# Shaping a minibinder for an L,D-TPase catalytic domain-containing protein

The target is an L,D-TPase catalytic domain-containing protein from Bacillota.

Target sequence: MKKHIVVNLKNMRLSYFEEDTFIKEYSIGIGKPPTPTPPGNYQVLEKLTFDSPAASEWDFGSRRLVLSSDKTCLHGSWNGPVEGYVSGGCVRMYNPDIEELFDKVEIGTAVSMVEG

Starting binder sequence: MVETIRRIAGVDVVIRVRRVEDNDGDPVDVYEFAFEVNGSAVTVERRSRARARRFAERYIASRQ

The two are predicted to dock like this:
């Protein structure tokens, strides 16, 4: 099954597609102006789960999707904030949202980050 | 389901392999390494067994 994600950096929405069919959309946070989330075409390289805040030094929330970029990824949050210009470049999602997305995507899922 | 347990950086790590389709419809293996750090569960999945092992090894060592 072909899967892809579109991250719209202008309206701060993440859209998930299966076989080019829209499935669901999520509210997100993105990089602050000094450290903007870079537009580009990426793919999921690693999928990580954390069952509590104690599992990692940084707040990645319950799930992290590592991308083919050294400047951005998708992850949750235990402590917020999530939405807005809030991160150092990664895309933040609410934990329930990234948990749902995580269960749908595979290693190699395409991720396009677009300016709108 | 096939799973193997290995001791990595002093921690028991459960290793699982599953076959999935990539976006071109070709079969590929995905390697899952599952372990505990500070009493909390962590999993990592990646297409390369060596890279997944290296991630787990570095991650465990960095948390000690």
């Amino acid at each position: 099954m072909k899967k892809h994600i579109v991250v719209n950096l202008k309206n701060m929405r993440l859209s998930y597609f299966e076989e080019d069919t829209f499935i669901k959309e999520y509210s997100i946070g993105i990089g602050k102006p000094p450290t903007p989330t870079p537009p580009g075409n990426y793919q999921v390289l690693e999928k990580l789960t954390f069952d509590s805040p104690a599992a990692s030094e940084w707040d990645f929330g319950s799930r992290r999707l590592v991308l083919s970029s050294d400047k951005t990824c998708l992850h949750g949050s235990w402590n917020g904030p999530v939405e807005g210009y809030v991160s150092g470049g990664c895309v933040r999602m609410y934990n329930p949202d990234i948990e749902e997305l995580f269960d749908k995507v595979e290693i190699g899922t395409a991720v396009s980050m677009v300016e709108g | 389901m096939v799973e193997t347990i290995r001791r990595i950086a002093g921690v028991d790590v459960v290793i699982r392999v599953r076959r999935v389709e990539d976006n071109d419809g070709d079969p590929v293996d995905v390697y899952e390494f599952a372990f505990e750090v500070n009493g909390s569960a962590v999993t990592v999945e990646r297409r390369s067994r060596a890279r997944a092992r290296r991630f787990a090894e570095r991650y465990i060592a960095s948390r000690q």

All structures and binding outcomes described here are computed predictions, not measurements.

## The strand beside target Lys47 and Leu48

Tyrosine in place of Val44 in the binder is expected to lower affinity sharply relative to the starting design, which serves as the reference, meaning the best design so far. Val44 sits on the binder's fourth strand and rests against target Glu46 and Leu48. With tyrosine, no reliable bound arrangement emerges. Valine is compact and well suited to strands, and a large ring may simply not fit here. Val44 stays.

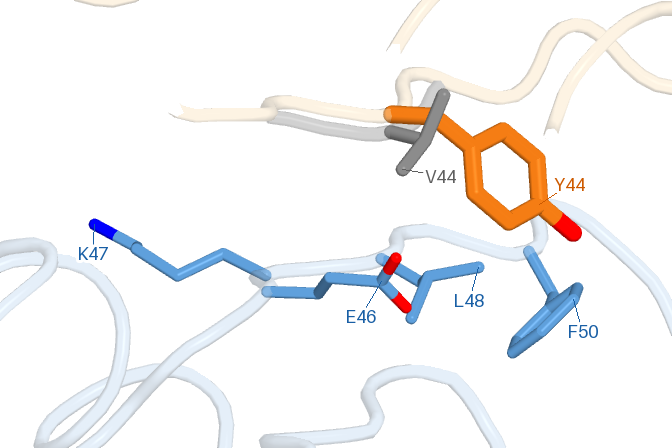
Tyrosine (orange) in place of binder Val44 (gray), overlaid on the reference pose, with target Glu46, Lys47, Leu48 and Phe50 in blue. Here and below, any dashes link polar atoms that lie close in one sampled model; a bond that most other predictions lack is treated as absent in the text.

Phenylalanine in place of binder Val44 seems to diminish predicted affinity greatly. Again the binder cannot be placed on the target with confidence, so valine is kept. Phenylalanine lacks tyrosine's hydroxyl, which suggests that the trouble lies in the bulk or shape of the ring they share.

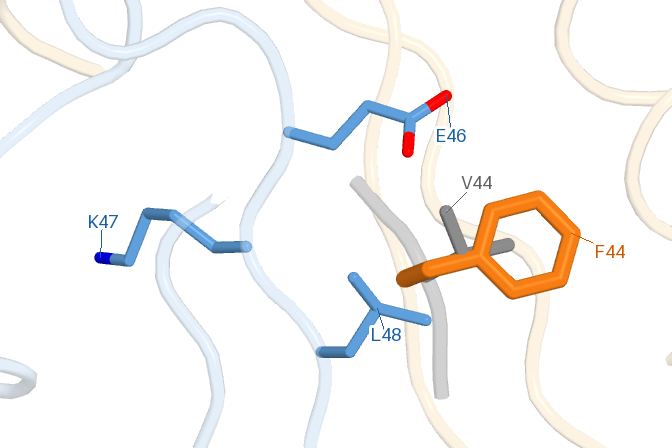
Phenylalanine in place of binder Val44, overlaid on the reference pose beside target Glu46, Lys47 and Leu48.

The variant with tyrosine in place of binder Arg18 and aspartate in place of binder Glu45 is compared with the reference, and its predicted binding is judged far worse. In the reference, Arg18 on the second strand forms a salt bridge with target Glu106 while lying near the like charge of target Lys47. Glu45 on the fourth strand holds that lysine through a backbone hydrogen bond and a salt bridge.

The variant yields no dependable complex. Losing arginine's charge could matter, as could the shorter reach of aspartate, but the two effects cannot be separated. Neither substitution is kept.

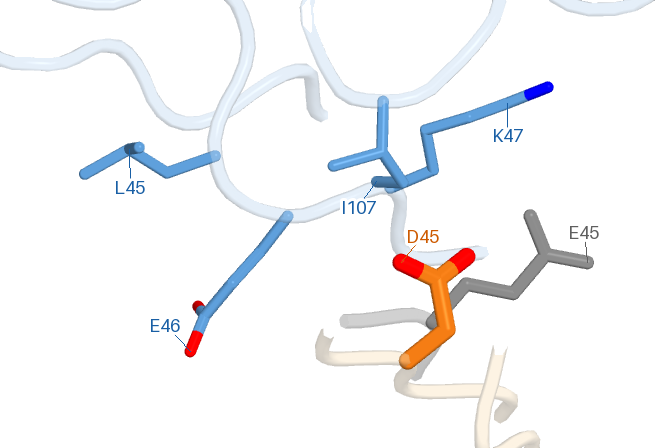
Aspartate in place of binder Glu45, overlaid on the reference pose near target Leu45, Glu46, Lys47 and Ile107.

## Around target Asp51 and Glu57

The variant with histidine in place of binder Arg63 is predicted to bind the target better. Arg63, at the end of the binder's helix, forms a salt bridge with target Glu57, lies against target Ser56 and Glu57, and hydrogen bonds to the backbone of target Ala54. Histidine stays against Glu57 but gives up the salt bridge and the contacts with Ala54 and Ser56.

Elsewhere, binder Asn38 takes up a hydrogen bond to the target Ala54 backbone, and binder Val37 meets target Ala55. Binder Asn23 trades its contact with target Lys2 for a hydrogen bond to the target Gly108 backbone. The smaller side chain may let other parts of the binder settle more favorably. This variant becomes the reference.

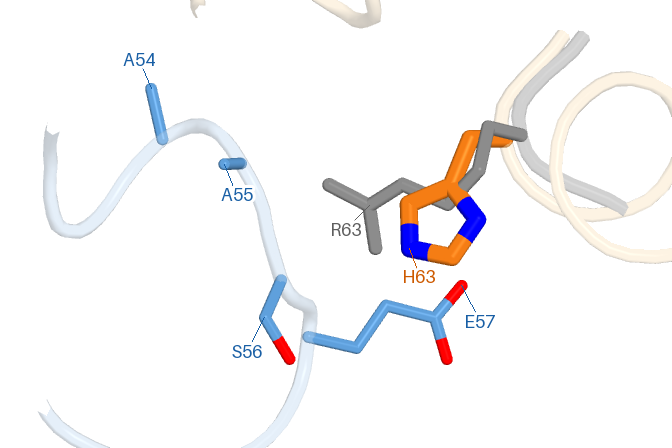
Histidine in place of binder Arg63, with target Ala54, Ala55, Ser56 and Glu57.

With glycine in place of binder Ala41, the modelled interaction with the target is strengthened. Ala41, on the fourth strand, leans on target Asp51 and pairs with it backbone to backbone. Glycine loses the packing but keeps the hydrogen bond. Next door, binder Ser40 gains a hydrogen bond to the target Ser52 backbone, while binder Asn23 loses its bond to target Gly108. Glycine often destabilizes strands, but here its flexibility may help the strand follow the target's loop. Gly41 joins the reference.

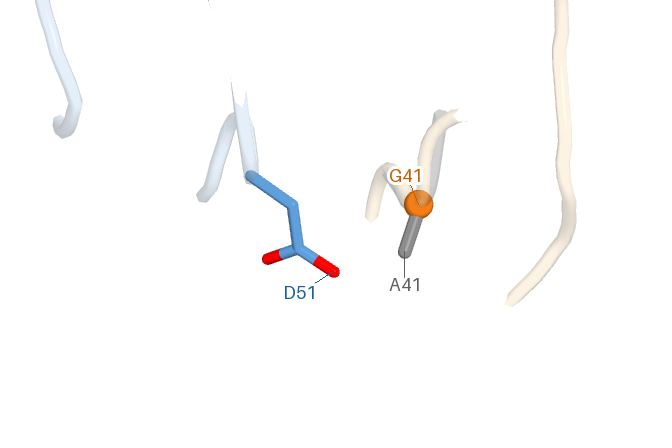
Glycine in place of binder Ala41, beside target Asp51.

Threonine in place of Asp22 and arginine in place of Ser62 in the binder are together expected to raise affinity for the target. Position 22, on the second strand, has no lasting target contact before or after. Ser62 on the helix has none either, whereas the long, positive arginine reaches target Glu57, lies along it and forms a salt bridge. That is a plausible source of the gain, although an indirect effect of Thr22 cannot be excluded. Both substitutions are carried forward.

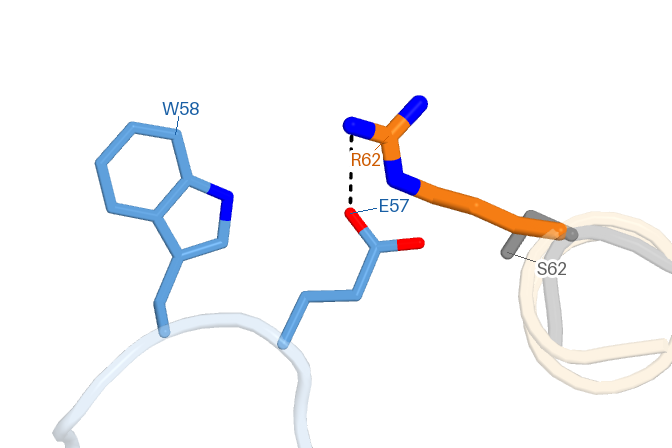
Arginine in place of binder Ser62, with target Glu57 and Trp58.

## Target Glu46 and the target's N-terminus

Phenylalanine in place of binder Arg46 seems to cut predicted affinity severely. Arg46, on the fourth strand, rests on target Glu46 and forms a salt bridge with it. Phenylalanine still touches the glutamate but offers no opposite charge, and farther along the strand binder Thr43 loses a hydrogen bond to target Thr49. Contact alone is apparently not enough beside this acidic residue. The reference keeps Arg46.

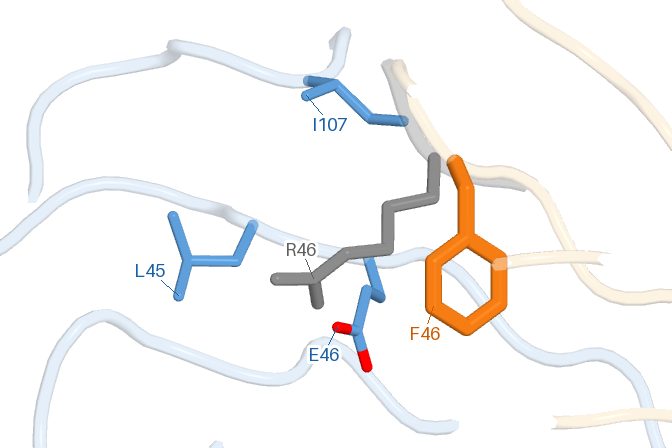
Phenylalanine in place of binder Arg46, with target Leu45, Glu46 and Ile107.

Set against the reference, the variant with phenylalanine in place of binder Glu21 is judged about equivalent in predicted binding. Glu21, on the second strand, only grazes target Met1, and phenylalanine finds no consistent partner. Even a drastic change in chemistry seems to matter little at a position so lightly engaged. The substitution is not adopted.

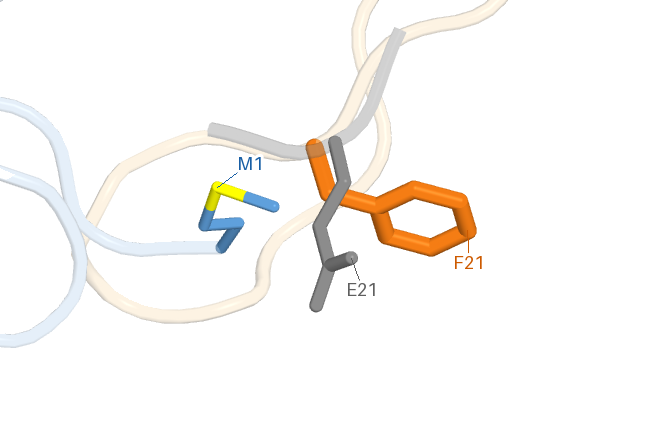
Phenylalanine in place of binder Glu21, with target Met1.

The variant with phenylalanine in place of binder Asn23 and valine in place of binder Arg62 is predicted to bind the target worse. Asn23, in a loop, lies against target Lys2 and hydrogen bonds to the backbone of target Lys3. Phenylalanine keeps the packing but has no polar group for the bond. On the helix, valine loses the salt bridge to target Glu57 and scarcely reaches that residue.

Meanwhile, binder Glu45 exchanges packing on target Lys47 for a salt bridge and is no longer close to target Glu106, which evidently does not compensate. Either substitution could be responsible for the decline, and both are dropped.

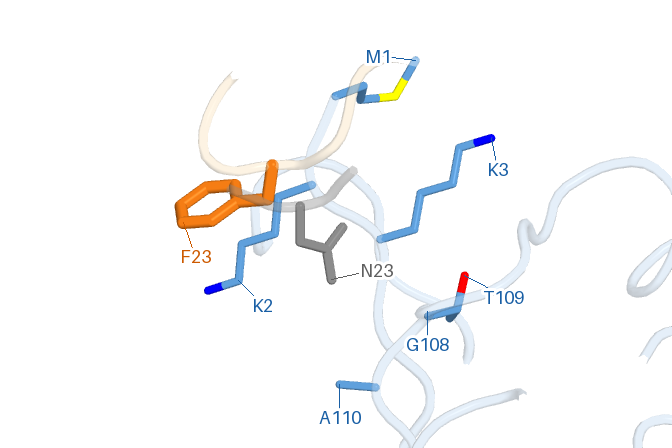
Phenylalanine in place of binder Asn23, with target Met1 to Lys3 and Gly108 to Ala110.

## The paired strand and its flanks

With leucine in place of binder Thr43, the computed interaction with the target is greatly weakened. Thr43, in the middle of the fourth strand, engages target Thr49 through backbone pairing, a side-chain hydrogen bond and close packing. The leucine variant has no trustworthy bound model. Leucine lacks both threonine's hydroxyl and its strand-favoring branch next to the backbone, and either loss might unsettle the pairing. Thr43 is retained.

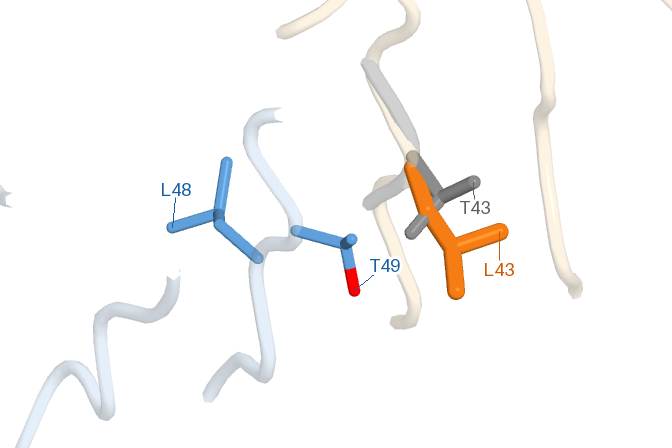
Leucine in place of binder Thr43, overlaid on the reference pose beside target Leu48 and Thr49.

Tryptophan in place of Phe55 in the binder is expected to leave affinity for the target essentially intact. Both rings reach from the helix to cover the hydrophobic side chain of target Leu48. With the larger ring, binder Tyr59 gains contact with target Glu57, while binder Val37 and Asn38 let go of target Ala55 and Ala54, respectively. These shifts may roughly cancel, and the reference keeps Phe55.

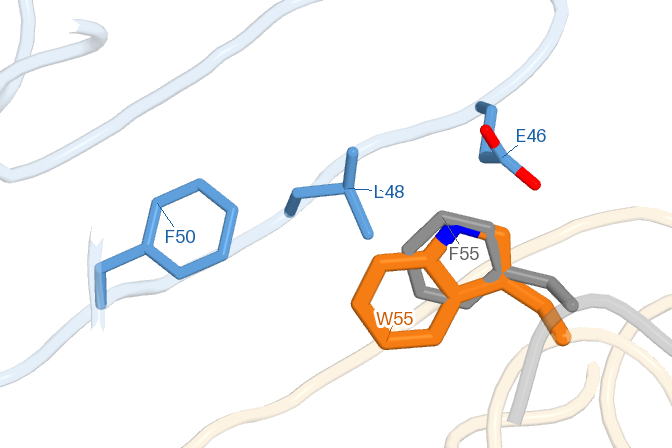
Tryptophan in place of binder Phe55, with target Glu46, Leu48 and Phe50.

Leucine in place of binder Val20 seems to diminish predicted affinity. Valine, on the second strand, sits against target Glu106, whereas leucine only brushes it despite being larger. Binder Glu45 also loses its packing against target Lys47, although the backbone of binder Thr43 gains a hydrogen bond to target Thr49. Valine's shape probably suits this spot better than added length does, and Val20 stays.

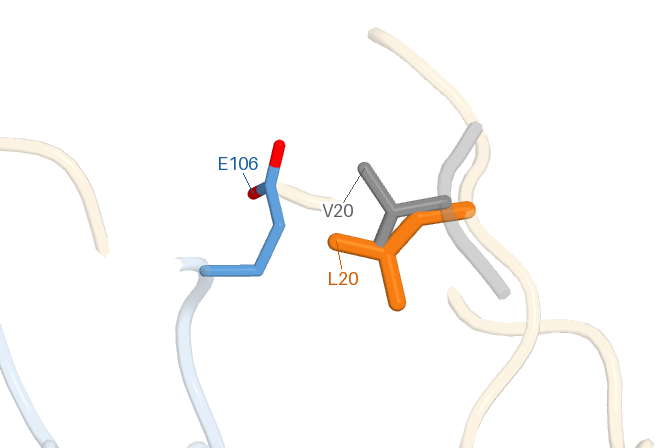
Leucine in place of binder Val20, beside target Glu106.

When the variant with lysine in place of binder Arg18 is weighed against the reference, its computed binding is judged about the same. Lysine keeps the positive charge but hardly contacts target Glu106, so the salt bridge disappears. So do the close approaches of like charges between binder position 18 and target Lys47, and between binder Glu45 and target Glu106. Reduced repulsion may offset the lost attraction. Arg18 remains in the reference.

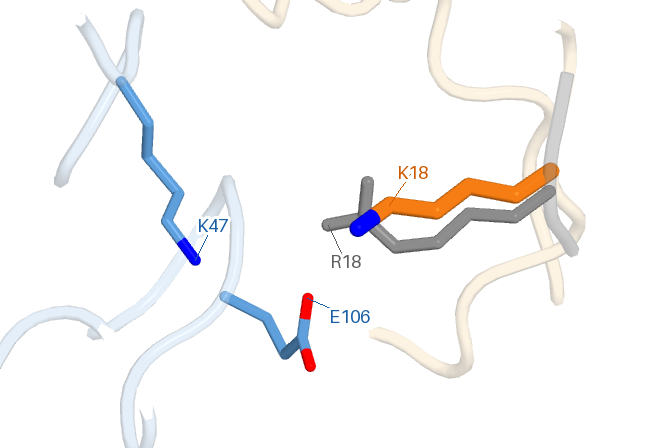
Lysine in place of binder Arg18, with target Lys47 and Glu106.

The variant with lysine in place of binder Glu45 is predicted to bind the target far worse. In the current reference, Glu45 pairs with the backbone of target Lys47 and lies against that residue, close to the like charge of target Glu106. With lysine, no convincing docked structure is found. A positive charge might suit Glu106, but it would sit directly across from Lys47, where repulsion could disturb the strand pairing. Glu45 is kept.

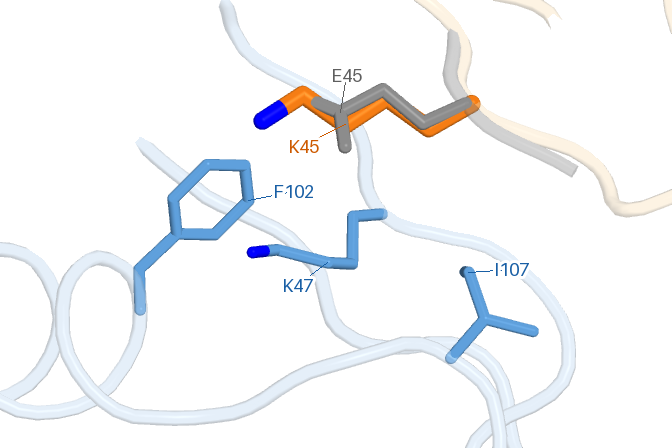
Lysine in place of binder Glu45, overlaid on the reference pose near target Lys47, Phe102 and Ile107.

## The helix face and nearby side chains

With leucine in place of binder Tyr59, the modelled interaction with the target is largely preserved. From the helix, Tyr59 rests on target Phe50 and hydrogen bonds to target Ser56 and the backbone of target Ala55. Leucine makes only glancing contact with Ala55, and binder Ser40 also loses its packing against target Ala54. The contacts do not explain why these losses cost so little. Tyr59 stays in the reference.

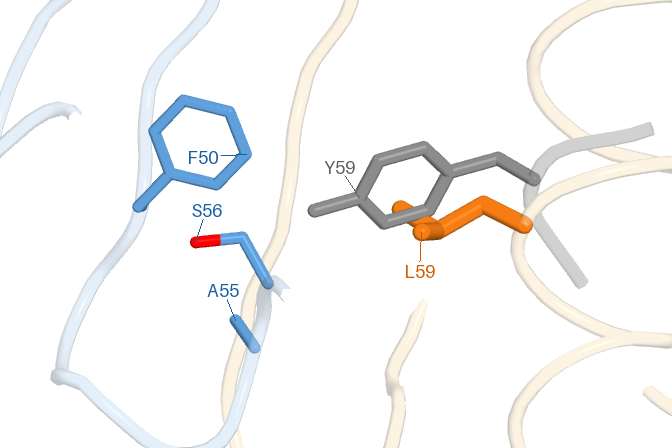
Leucine in place of binder Tyr59, with target Phe50, Ala55 and Ser56.

Tyrosine in place of Arg46 together with isoleucine in place of Phe55 in the binder is expected to lower affinity steeply. Tyr46 touches target Leu45 and Glu46 but cannot replace arginine's salt bridge to the glutamate. Ile55 contacts target Glu46 instead of covering target Leu48 as the phenylalanine does. The result agrees with the earlier drop for phenylalanine at position 46, but the share due to Ile55 is unknown. Neither substitution is adopted.

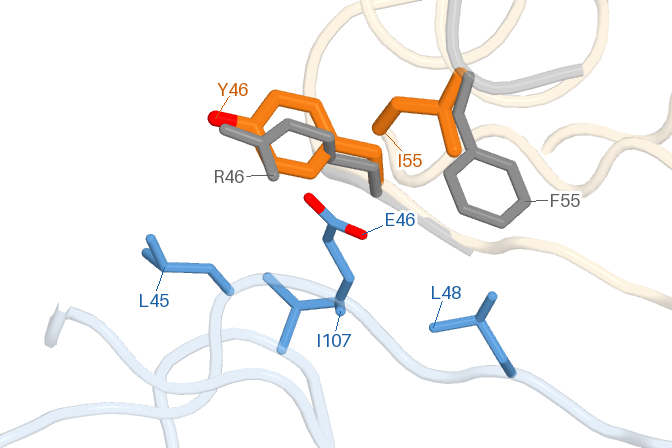
Tyrosine in place of binder Arg46 and isoleucine in place of binder Phe55, with target Leu45, Glu46, Leu48 and Ile107.

Lysine in place of binder Arg62 seems to leave predicted affinity about intact. Arginine lies along target Glu57 and forms a salt bridge, while lysine only skims it. That particular bridge therefore appears dispensable, perhaps because a positive charge nearby is enough. The reference retains Arg62.

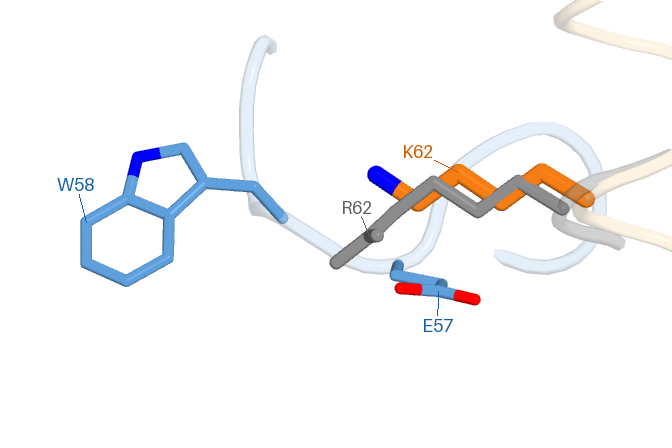
Lysine in place of binder Arg62, with target Glu57 and Trp58.

## The interface as a whole

The best design overall has threonine in place of Asp22, glycine in place of Ala41, arginine in place of Ser62 and histidine in place of Arg63. It is predicted to bind far better than the starting design, and its interface is modelled with confidence.

Final binder sequence: MVETIRRIAGVDVVIRVRRVETNDGDPVDVYEFAFEVNGSGVTVERRSRARARRFAERYIARHQ

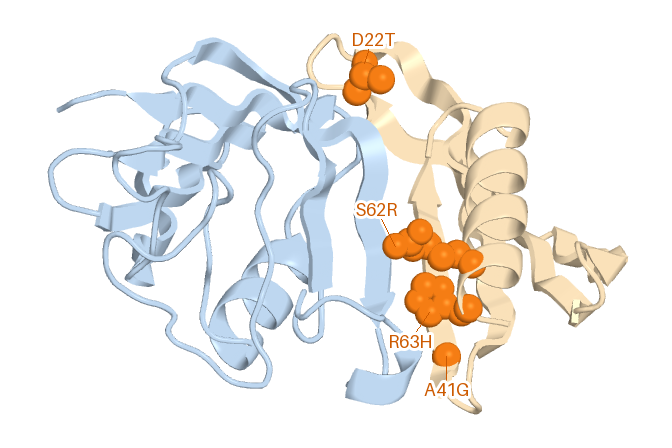
The whole final complex, with the target in pale blue, the binder in pale orange and the side chains that differ from the start as orange spheres.

Above all, the predictions favor a binder strand that pairs with the backbone of target Lys47, Thr49 and Asp51. Along that binder strand, they prefer glycine to alanine at position 41, a hydrogen-bonding threonine at 43 and a compact valine at 44. They also favor glutamate at binder position 45, opposite target Lys47, and arginine at binder position 46, opposite target Glu46. The changes to avoid on this strand are leucine at 43, an aromatic ring at 44 or 46, and charge reversal at 45.

The binder's helix is more tolerant. Either phenylalanine or tryptophan serves at position 55 to cover target Leu48, and binder position 59 accepts leucine as well as tyrosine. Near target Glu57, the predictions favor histidine over arginine at binder position 63. They probably also favor a positive side chain at 62, although that evidence rests partly on paired substitutions.

At the binder's margins, the predictions prefer valine to leucine at position 20, accept arginine or lysine at 18, and are indifferent between glutamate and phenylalanine at 21. Keeping a hydrogen-bonding asparagine at 23 is prudent, though its role is not isolated. Overall, they favor preserving the middle of the paired strand and seeking gains where the binder meets the target stretch from Asp51 to Glu57.